# A nanobody against an Enterobacter FimD/PapC C-terminal domain

## The site

This site asks a binder to cover exposed methionine, leucine and tryptophan side chains while satisfying the backbone polar groups and charged residues around them. The target is a FimD/PapC C-terminal domain-containing protein from Enterobacter, possibly just one domain of it, and the binder is a 121-residue nanobody. All structures and effects on binding here are computed, and none is measured.

Target: MGYRQIATRAGNDIAGILRTPAGTPPLGAIVHLLESDQQIGMVADEGHVWLGAVEPEQQFRVTWGDNQQCRFSLPSHLENSMQLILPCQ

Starting nanobody: QVQLQESGGGLVQAGGSLRLSCAASGRTDSIYVVGWFRQAPGKEREFVAAIDWSKGSTNYADSVKGRFTISRDNAKNTVYLQMNSLKPEDTAVYYCAAFVRTSRGGTDQYWGQGTQVTVSS

Predicted starting complex, target first:
């Protein structure tokens, strides 16, 4: 009678710490989805970000100052409430 | 929901000072950063300053360092931008924005309506 459809893995919620070669993006840097350029967050102190409804391997661009930026990608495996160290290069 | 109300803009001579206020109301417990941005006519909106809501640490655009100070009144849920040594190039509409953690771990943004700052030479 009943059955359960296995859901595909929809967006996840993750907390990240962004790391650049120089340290972290500064407080106030803007996080954009790379594909759409939609602003989805801001970098808090010490590189912290909160990213919701994200997908594995999704790519982002972080911008600040006069033309400063870096990019990061999410890993191939995500779980909700996952905390990640994210190289932003 | 967060509501932001800016105030304190106006006309000031070069070398003068203004203090902008950004009063936050509503569900402010999940704010993690408040920032000030500005937009001059024909230009893209640019970052001016930010304050981390919990730690109180701050950051500034290079063009305003040493002249502007962002601060927070813990009791009033209000963020200030003290603008000293104003220059004509500081003329813009100034916006405050609050970045708020959602229950799902993402971020919502809330923006004020803006306040005009005009610096005459």
């Amino acid at each position: 009678m009943g059955y359960r459809q296995i859901a595909t893995r929809a967006g996840n919620d993750i907390a990240g710490i962004l790391r650049t070669p120089a340290g972290t993006p500064p407080l106030g840097a803007i996080v954009h989805l790379l594909e759409s350029d939609q602003q989805i967050g801001m970098v808090a102190d010490e590189g912290h970000v909160w990213l919701g409804a994200v997908e594995p391997e999704q790519q982002f661009r972080v911008t600040w100052g006069d033309n400063q930026q870096c990019r990061f990608s999410l890993p191939s495996h995500l779980e909700n409430s996952m905390q990640l160290i994210l190289p932003c290069q | 929901q967060v509501q932001l109300q800016e105030s304190g803009g106006g006309l000031v001579q070069a070398g003068g000072s203004l203090r902008l206020s950004c009063a936050a109301s509503g569900r402010t417990d999940s704010i993690y950063v408040v920032g000030w941005f500005r937009q001059a006519p024909g230009k893209e909106r640019e970052f001016v300053a930010a304050i981390d809501w919990s730690k109180g640490s701050t950051n500034y655009a290079d063009s305003v360092k040493g002249r502007f100070t962002i601060s927070r009144d813990n009791a009033k849920n209000t963020v200030y931008l003290q603008m000293n040594s104003l220059k004509p190039e500081d003329t813009a509409v100034y916006y405050c924005a609050a970045f708020v953690r959602t229950s799902r771990g993402g971020t919502d943004q809330y923006w004020g309506q803006g306040t005009q700052v005009t610096v005459s030479s």

Numbering runs sequentially along each chain, without an antibody scheme. At the start, the nanobody's CDR1 and framework lie against the target's Met42 region, CDR2 meets target Leu27, Asp45 and Glu46, and CDR3 spans target Gly41, Trp50 and Asp13. Each mutant is made from, and compared with, the best design so far, called the incumbent.

## The CDR3 tip

G105I is predicted to bind more tightly and becomes the incumbent. Binder Gly105 makes a backbone hydrogen bond with target Leu51, whereas isoleucine only grazes target Ala7, Thr8 and Arg9. Binder Ser103 and Arg104 gain backbone hydrogen bonds to Arg9, so the benefit probably comes from reshaping the loop more than from burying the isoleucine.

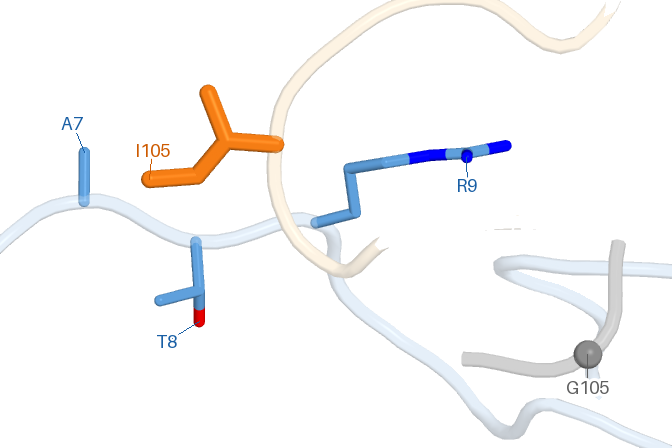
G105I near target Ala7, Thr8 and Arg9, with the old binder laid onto the new pose; the old side chain is gray, the new one orange and target residues blue. Here and below, any dashes link polar atoms that lie close in one sampled model; only those that persist from model to model count as bonds in the text.

With T102E the modelled interaction gets stronger, and this mutation is also kept. Binder Thr102 rests on target Asp13 and Gly52, but glutamate finds no lasting partner. The contacts do not explain the gain.

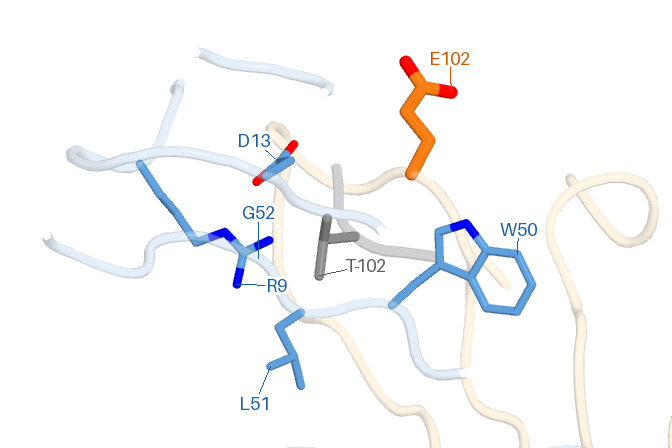
T102E with target Arg9, Asp13, Trp50 and Gly52.

## The ends of CDR1 and CDR3

G35R is expected to hurt badly. Binder Gly35, at the end of CDR1, lies just within reach of target Met42, and with arginine there the complex cannot be placed with confidence. A long, charged side chain probably has no room beside this hydrophobic patch.

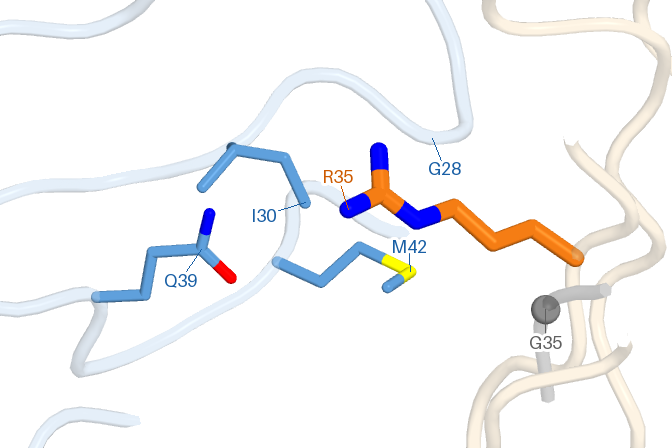
G35R with target Gly28, Ile30, Gln39 and Met42.

T58Y+D108T is predicted to bind much more weakly. In CDR2, either residue at 58 merely brushes target Leu27. In CDR3, threonine gives up the salt bridge from Asp108 to target Arg9. The pose shifts, and binder Tyr32 loses its hydrogen bond to the backbone of target Trp50. The missing bridge is a plausible cause, though the mutations are not separated.

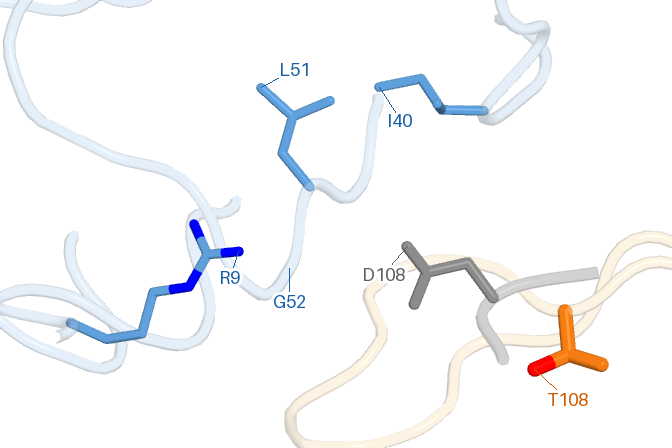
D108T with target Arg9, Ile40, Leu51 and Gly52.

The modelled interaction gets weaker with Q109L. Late in CDR3, glutamine hydrogen-bonds to the backbone of target Gln39; leucine can only lean on Gln39 and Met42. Binder Tyr32 also loses both of its hydrogen bonds to the target backbone. Added hydrophobic contact seems a poor exchange for these polar links.

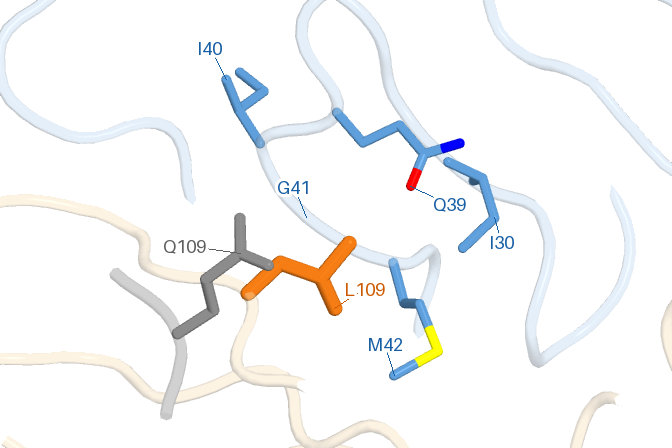
Q109L with target Gln39, Ile40, Gly41 and Met42.

## CDR2 along the acidic edge and Leu27

K55Q+F99Y leaves predicted binding about the same, so the incumbent stays. Glutamine at 55 in CDR2 drops the lysine's salt bridge to target Glu46 and hardly reaches Asp45. Tyrosine at 99 in CDR3 covers target Gly41 and Met42 just as phenylalanine does.

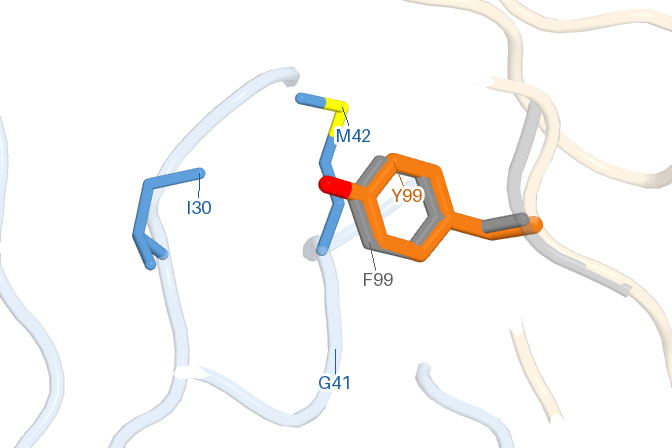
F99Y with target Ile30, Gly41 and Met42.

K55N likewise makes little predicted difference and is not kept. Asparagine replaces the lysine's packing on target Asp45 and bridge to Glu46 with a hydrogen bond to Asp45. Both neutral replacements suggest that this bridge contributes little, as is common for ion pairs exposed to water.

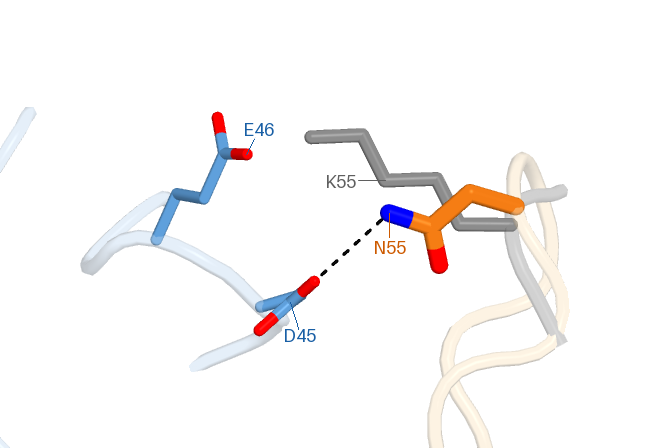
K55N with target Asp45 and Glu46.

For N59W, the modelled interaction gets far weaker. Binder Asn59 both lies against target Leu27 and hydrogen-bonds to its backbone, while the tryptophan mutant has no reliable docking arrangement. The indole is probably too large to do the small amide's job.

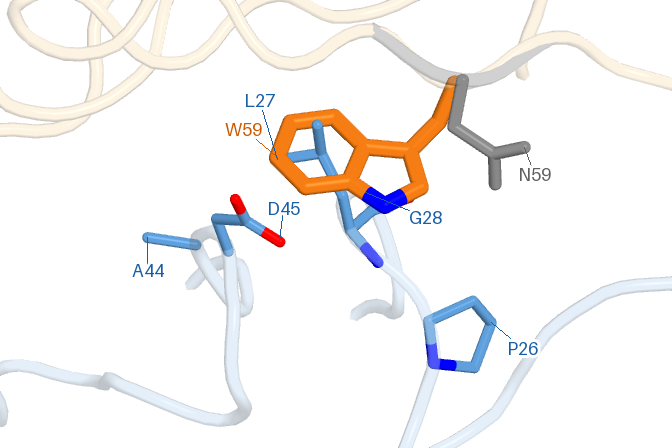
N59W laid onto the earlier design's pose, near target Pro26, Leu27 and Gly28.

## CDR3 and CDR1 from Arg9 to Met42

D108R is predicted to bind more weakly. Reversing the charge removes the salt bridge to target Arg9, and the new arginine makes no stable contact. The pose moves, pulling binder Phe37 off target Ile30 and binder Phe47 off target Met42. This single mutation supports the idea that Asp108 helps hold the nanobody in position.

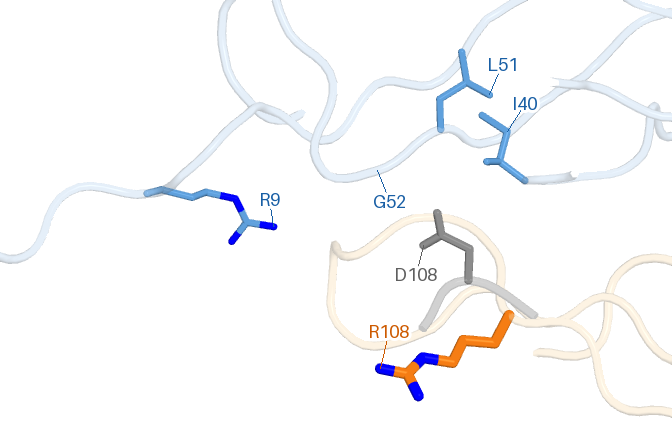
D108R with target Arg9, Ile40, Leu51 and Gly52.

A large loss is expected from Y32M+G106Q. In CDR1, Tyr32 hydrogen-bonds to the backbones of target Met42 and Trp50 and packs against Ala44 and Trp50; methionine retains only the Trp50 packing. In CDR3, glutamine loses Gly106's backbone hydrogen bond to target Arg9, and binder Arg104 and Asp108 lose their bonds to Arg9 too. Either mutation could be responsible.

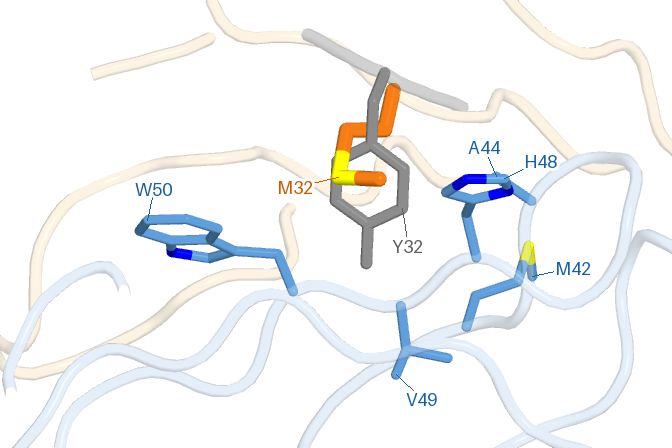
Y32M with target Met42, Ala44 and Trp50.

F99M+D108G makes the modelled interaction much weaker. Methionine still covers target Gly41 and Met42, but glycine cannot bridge to target Arg9, and binder Phe47 leaves Met42. The result agrees with the other Asp108 replacements, although losing the ring at 99 may contribute.

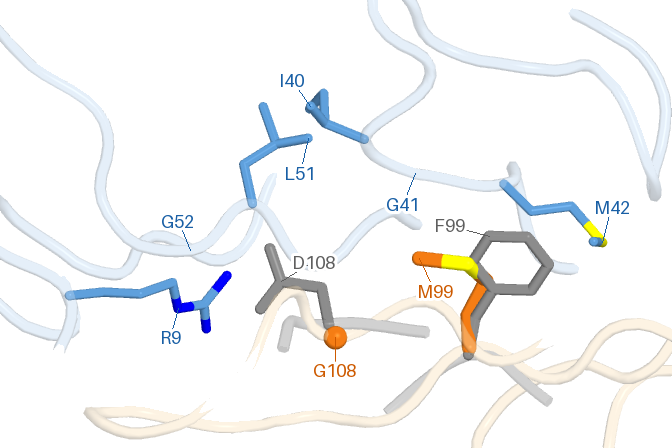
F99M+D108G with target Arg9, Ile40, Gly41 and Met42.

F99Y+T107K is expected to help, and both mutations enter the incumbent. Tyrosine keeps the packing on target Gly41 and Met42, and lysine, like threonine, only skims target Arg9. The new contacts are nearby: binder Ser103 adds a hydrogen bond to Arg9, and binder Arg104 settles against target Thr8 and Asn12. The CDR3 tip appears better seated, but neither mutation is tested alone, so the credit is shared.

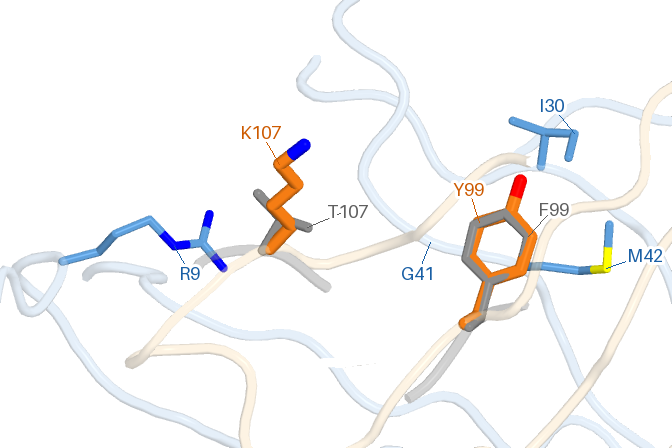
F99Y+T107K with target Arg9, Ile30, Gly41 and Met42.

## CDR2 and its neighbours

D52E+S103T is predicted to bind more weakly. In CDR2, the longer glutamate keeps Asp52's hydrogen bond to the backbone of target Asp45 and reaches Ala44, but brings its charge close to the Asp45 carboxylate. In CDR3, threonine trades Ser103's side-chain bond to target Arg9 for one to Asp13 and touches target Gly52. Binder Tyr32 also loses its bond to target Trp50. Repulsion may contribute, though the pair leaves this unresolved.

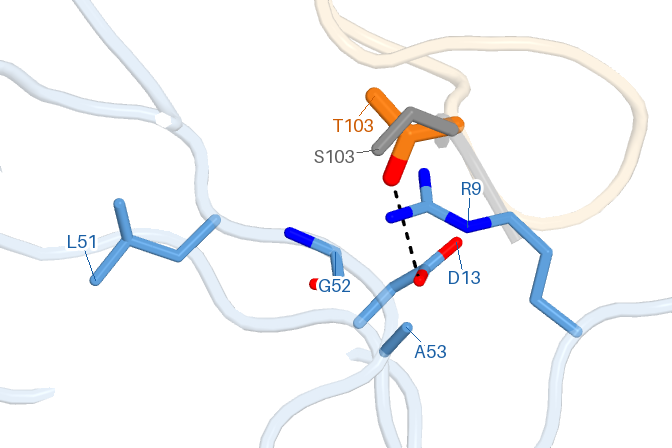
S103T with target Arg9, Asp13 and Gly52.

With N59V, predicted binding falls sharply. Valine still touches target Leu27 but cannot hydrogen-bond to its backbone, and the distant CDR3 tip loses contacts with target Thr8 and Arg9. Since a compact residue fares badly as well as tryptophan, the asparagine's precisely placed amide seems to matter.

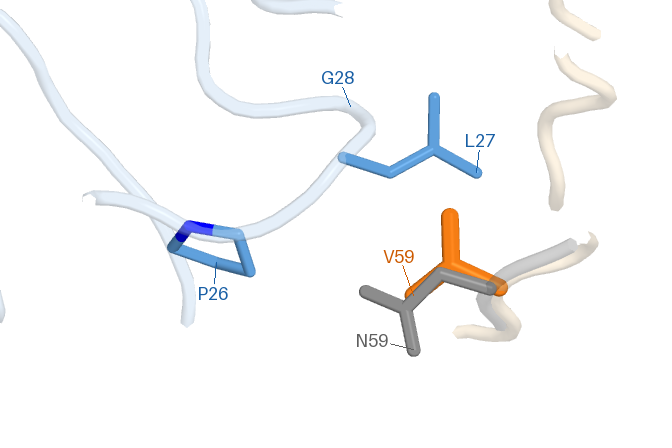
N59V with target Pro26, Leu27 and Gly28.

A50Q is expected to hurt severely. Binder Ala50, in CDR2, lightly contacts target Leu27, Gly28 and Met42, and the glutamine mutant yields no trustworthy pose. As at binder position 35, slight contact probably marks a space that only a small residue fits.

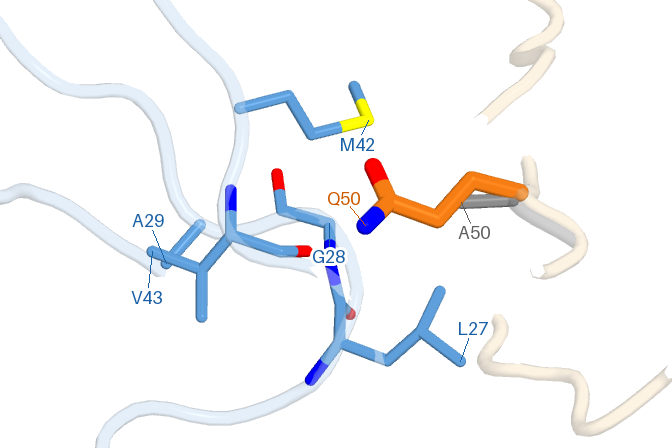
A50Q laid onto the earlier design's pose, near target Leu27, Gly28 and Met42.

The modelled interaction gets weaker with V33L. In CDR1, leucine keeps valine's contacts with target Met42 and Ala44 and adds Leu27, but framework Phe37 parts from target Ile30. The extra bulk may prop the surfaces apart.

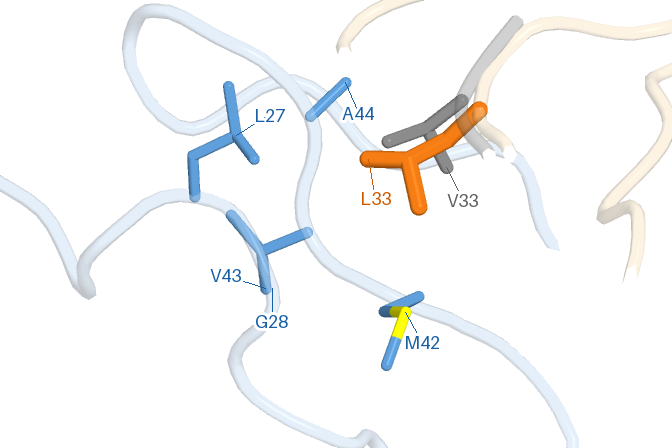
V33L with target Leu27, Met42 and Ala44.

S57R is predicted to bind about as tightly as the incumbent and is not adopted. Arginine turns this CDR2 serine's hydrogen bond to target Asp45 into a salt bridge and still packs against it. As at position 55, positive charge appears to offer no advantage on this edge.

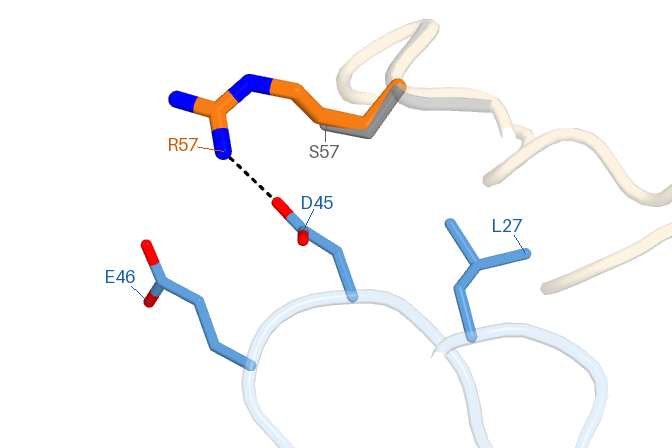
S57R with target Leu27, Asp45 and Glu46.

D52W+R101W is predicted to bind far more weakly. Binder Asp52 hydrogen-bonds to the backbone of target Asp45, and binder Arg101 in CDR3 lies on target Trp50. With both replaced by tryptophan, no dependable pose emerges. Crowding is plausible, but cannot be assigned to either site.

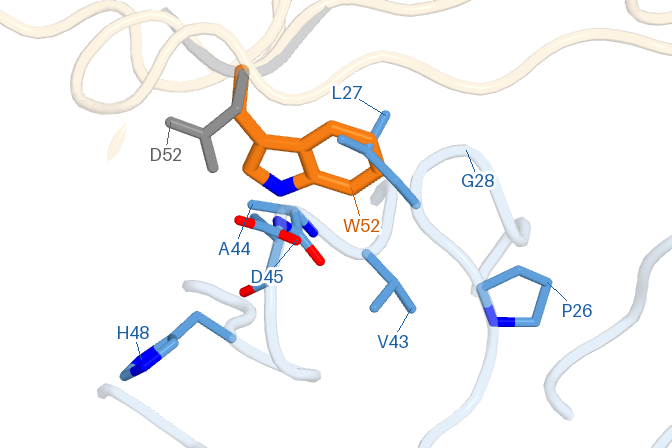
D52W laid onto the earlier design's pose, near target Leu27, Ala44 and Asp45.

## The complete interface

The best design carries F99Y+T102E+G105I+T107K, all in CDR3. It is predicted to bind much more tightly than the starting nanobody, with a confidently modelled interface.

Final nanobody: QVQLQESGGGLVQAGGSLRLSCAASGRTDSIYVVGWFRQAPGKEREFVAAIDWSKGSTNYADSVKGRFTISRDNAKNTVYLQMNSLKPEDTAVYYCAAYVRESRIGKDQYWGQGTQVTVSS

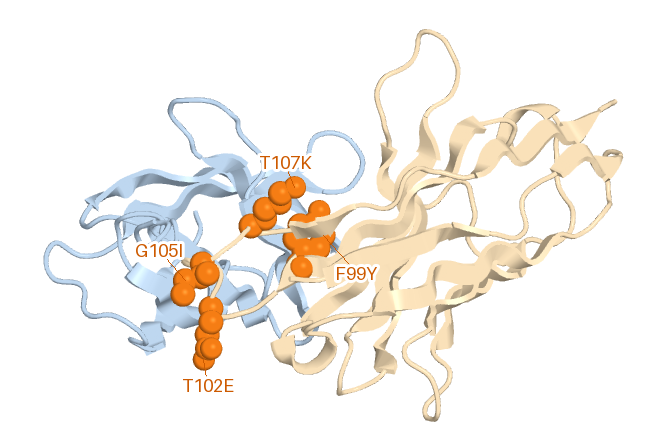
The final complex, with the target pale blue, the binder pale orange and side chains that differ from the start as orange spheres.

The predictions favor a close hydrophobic fit around target Met42, supplied by binder Val33, Phe37, Phe47 and an aromatic ring at 99, with small residues at 35 and 50. Around that patch they favor polar groups that meet the target backbone: Tyr32 for target Met42 and Trp50, Asp52 for target Asp45, Asn59 for target Leu27, and Gln109 for target Gln39. The evidence for Tyr32 and Asp52 comes only from double mutants.

They also favor a CDR3 that wraps target Arg9, with hydrogen bonds from binder Ser103, Arg104 and Gly106 and a carboxylate at 108. Arg104 extends this hold to target Thr8, Asn12 and Asp13. The favorable mutations seem to support this arrangement indirectly, since Glu102, Ile105 and Lys107 make little contact themselves. Binder positions 55 and 57 tolerate both neutral polar and basic side chains.

The changes to avoid, on these predictions, are added bulk at binder positions 33, 35 and 50, hydrophobic replacements for the amides at 59 and 109, and loss of the negative charge facing target Arg9.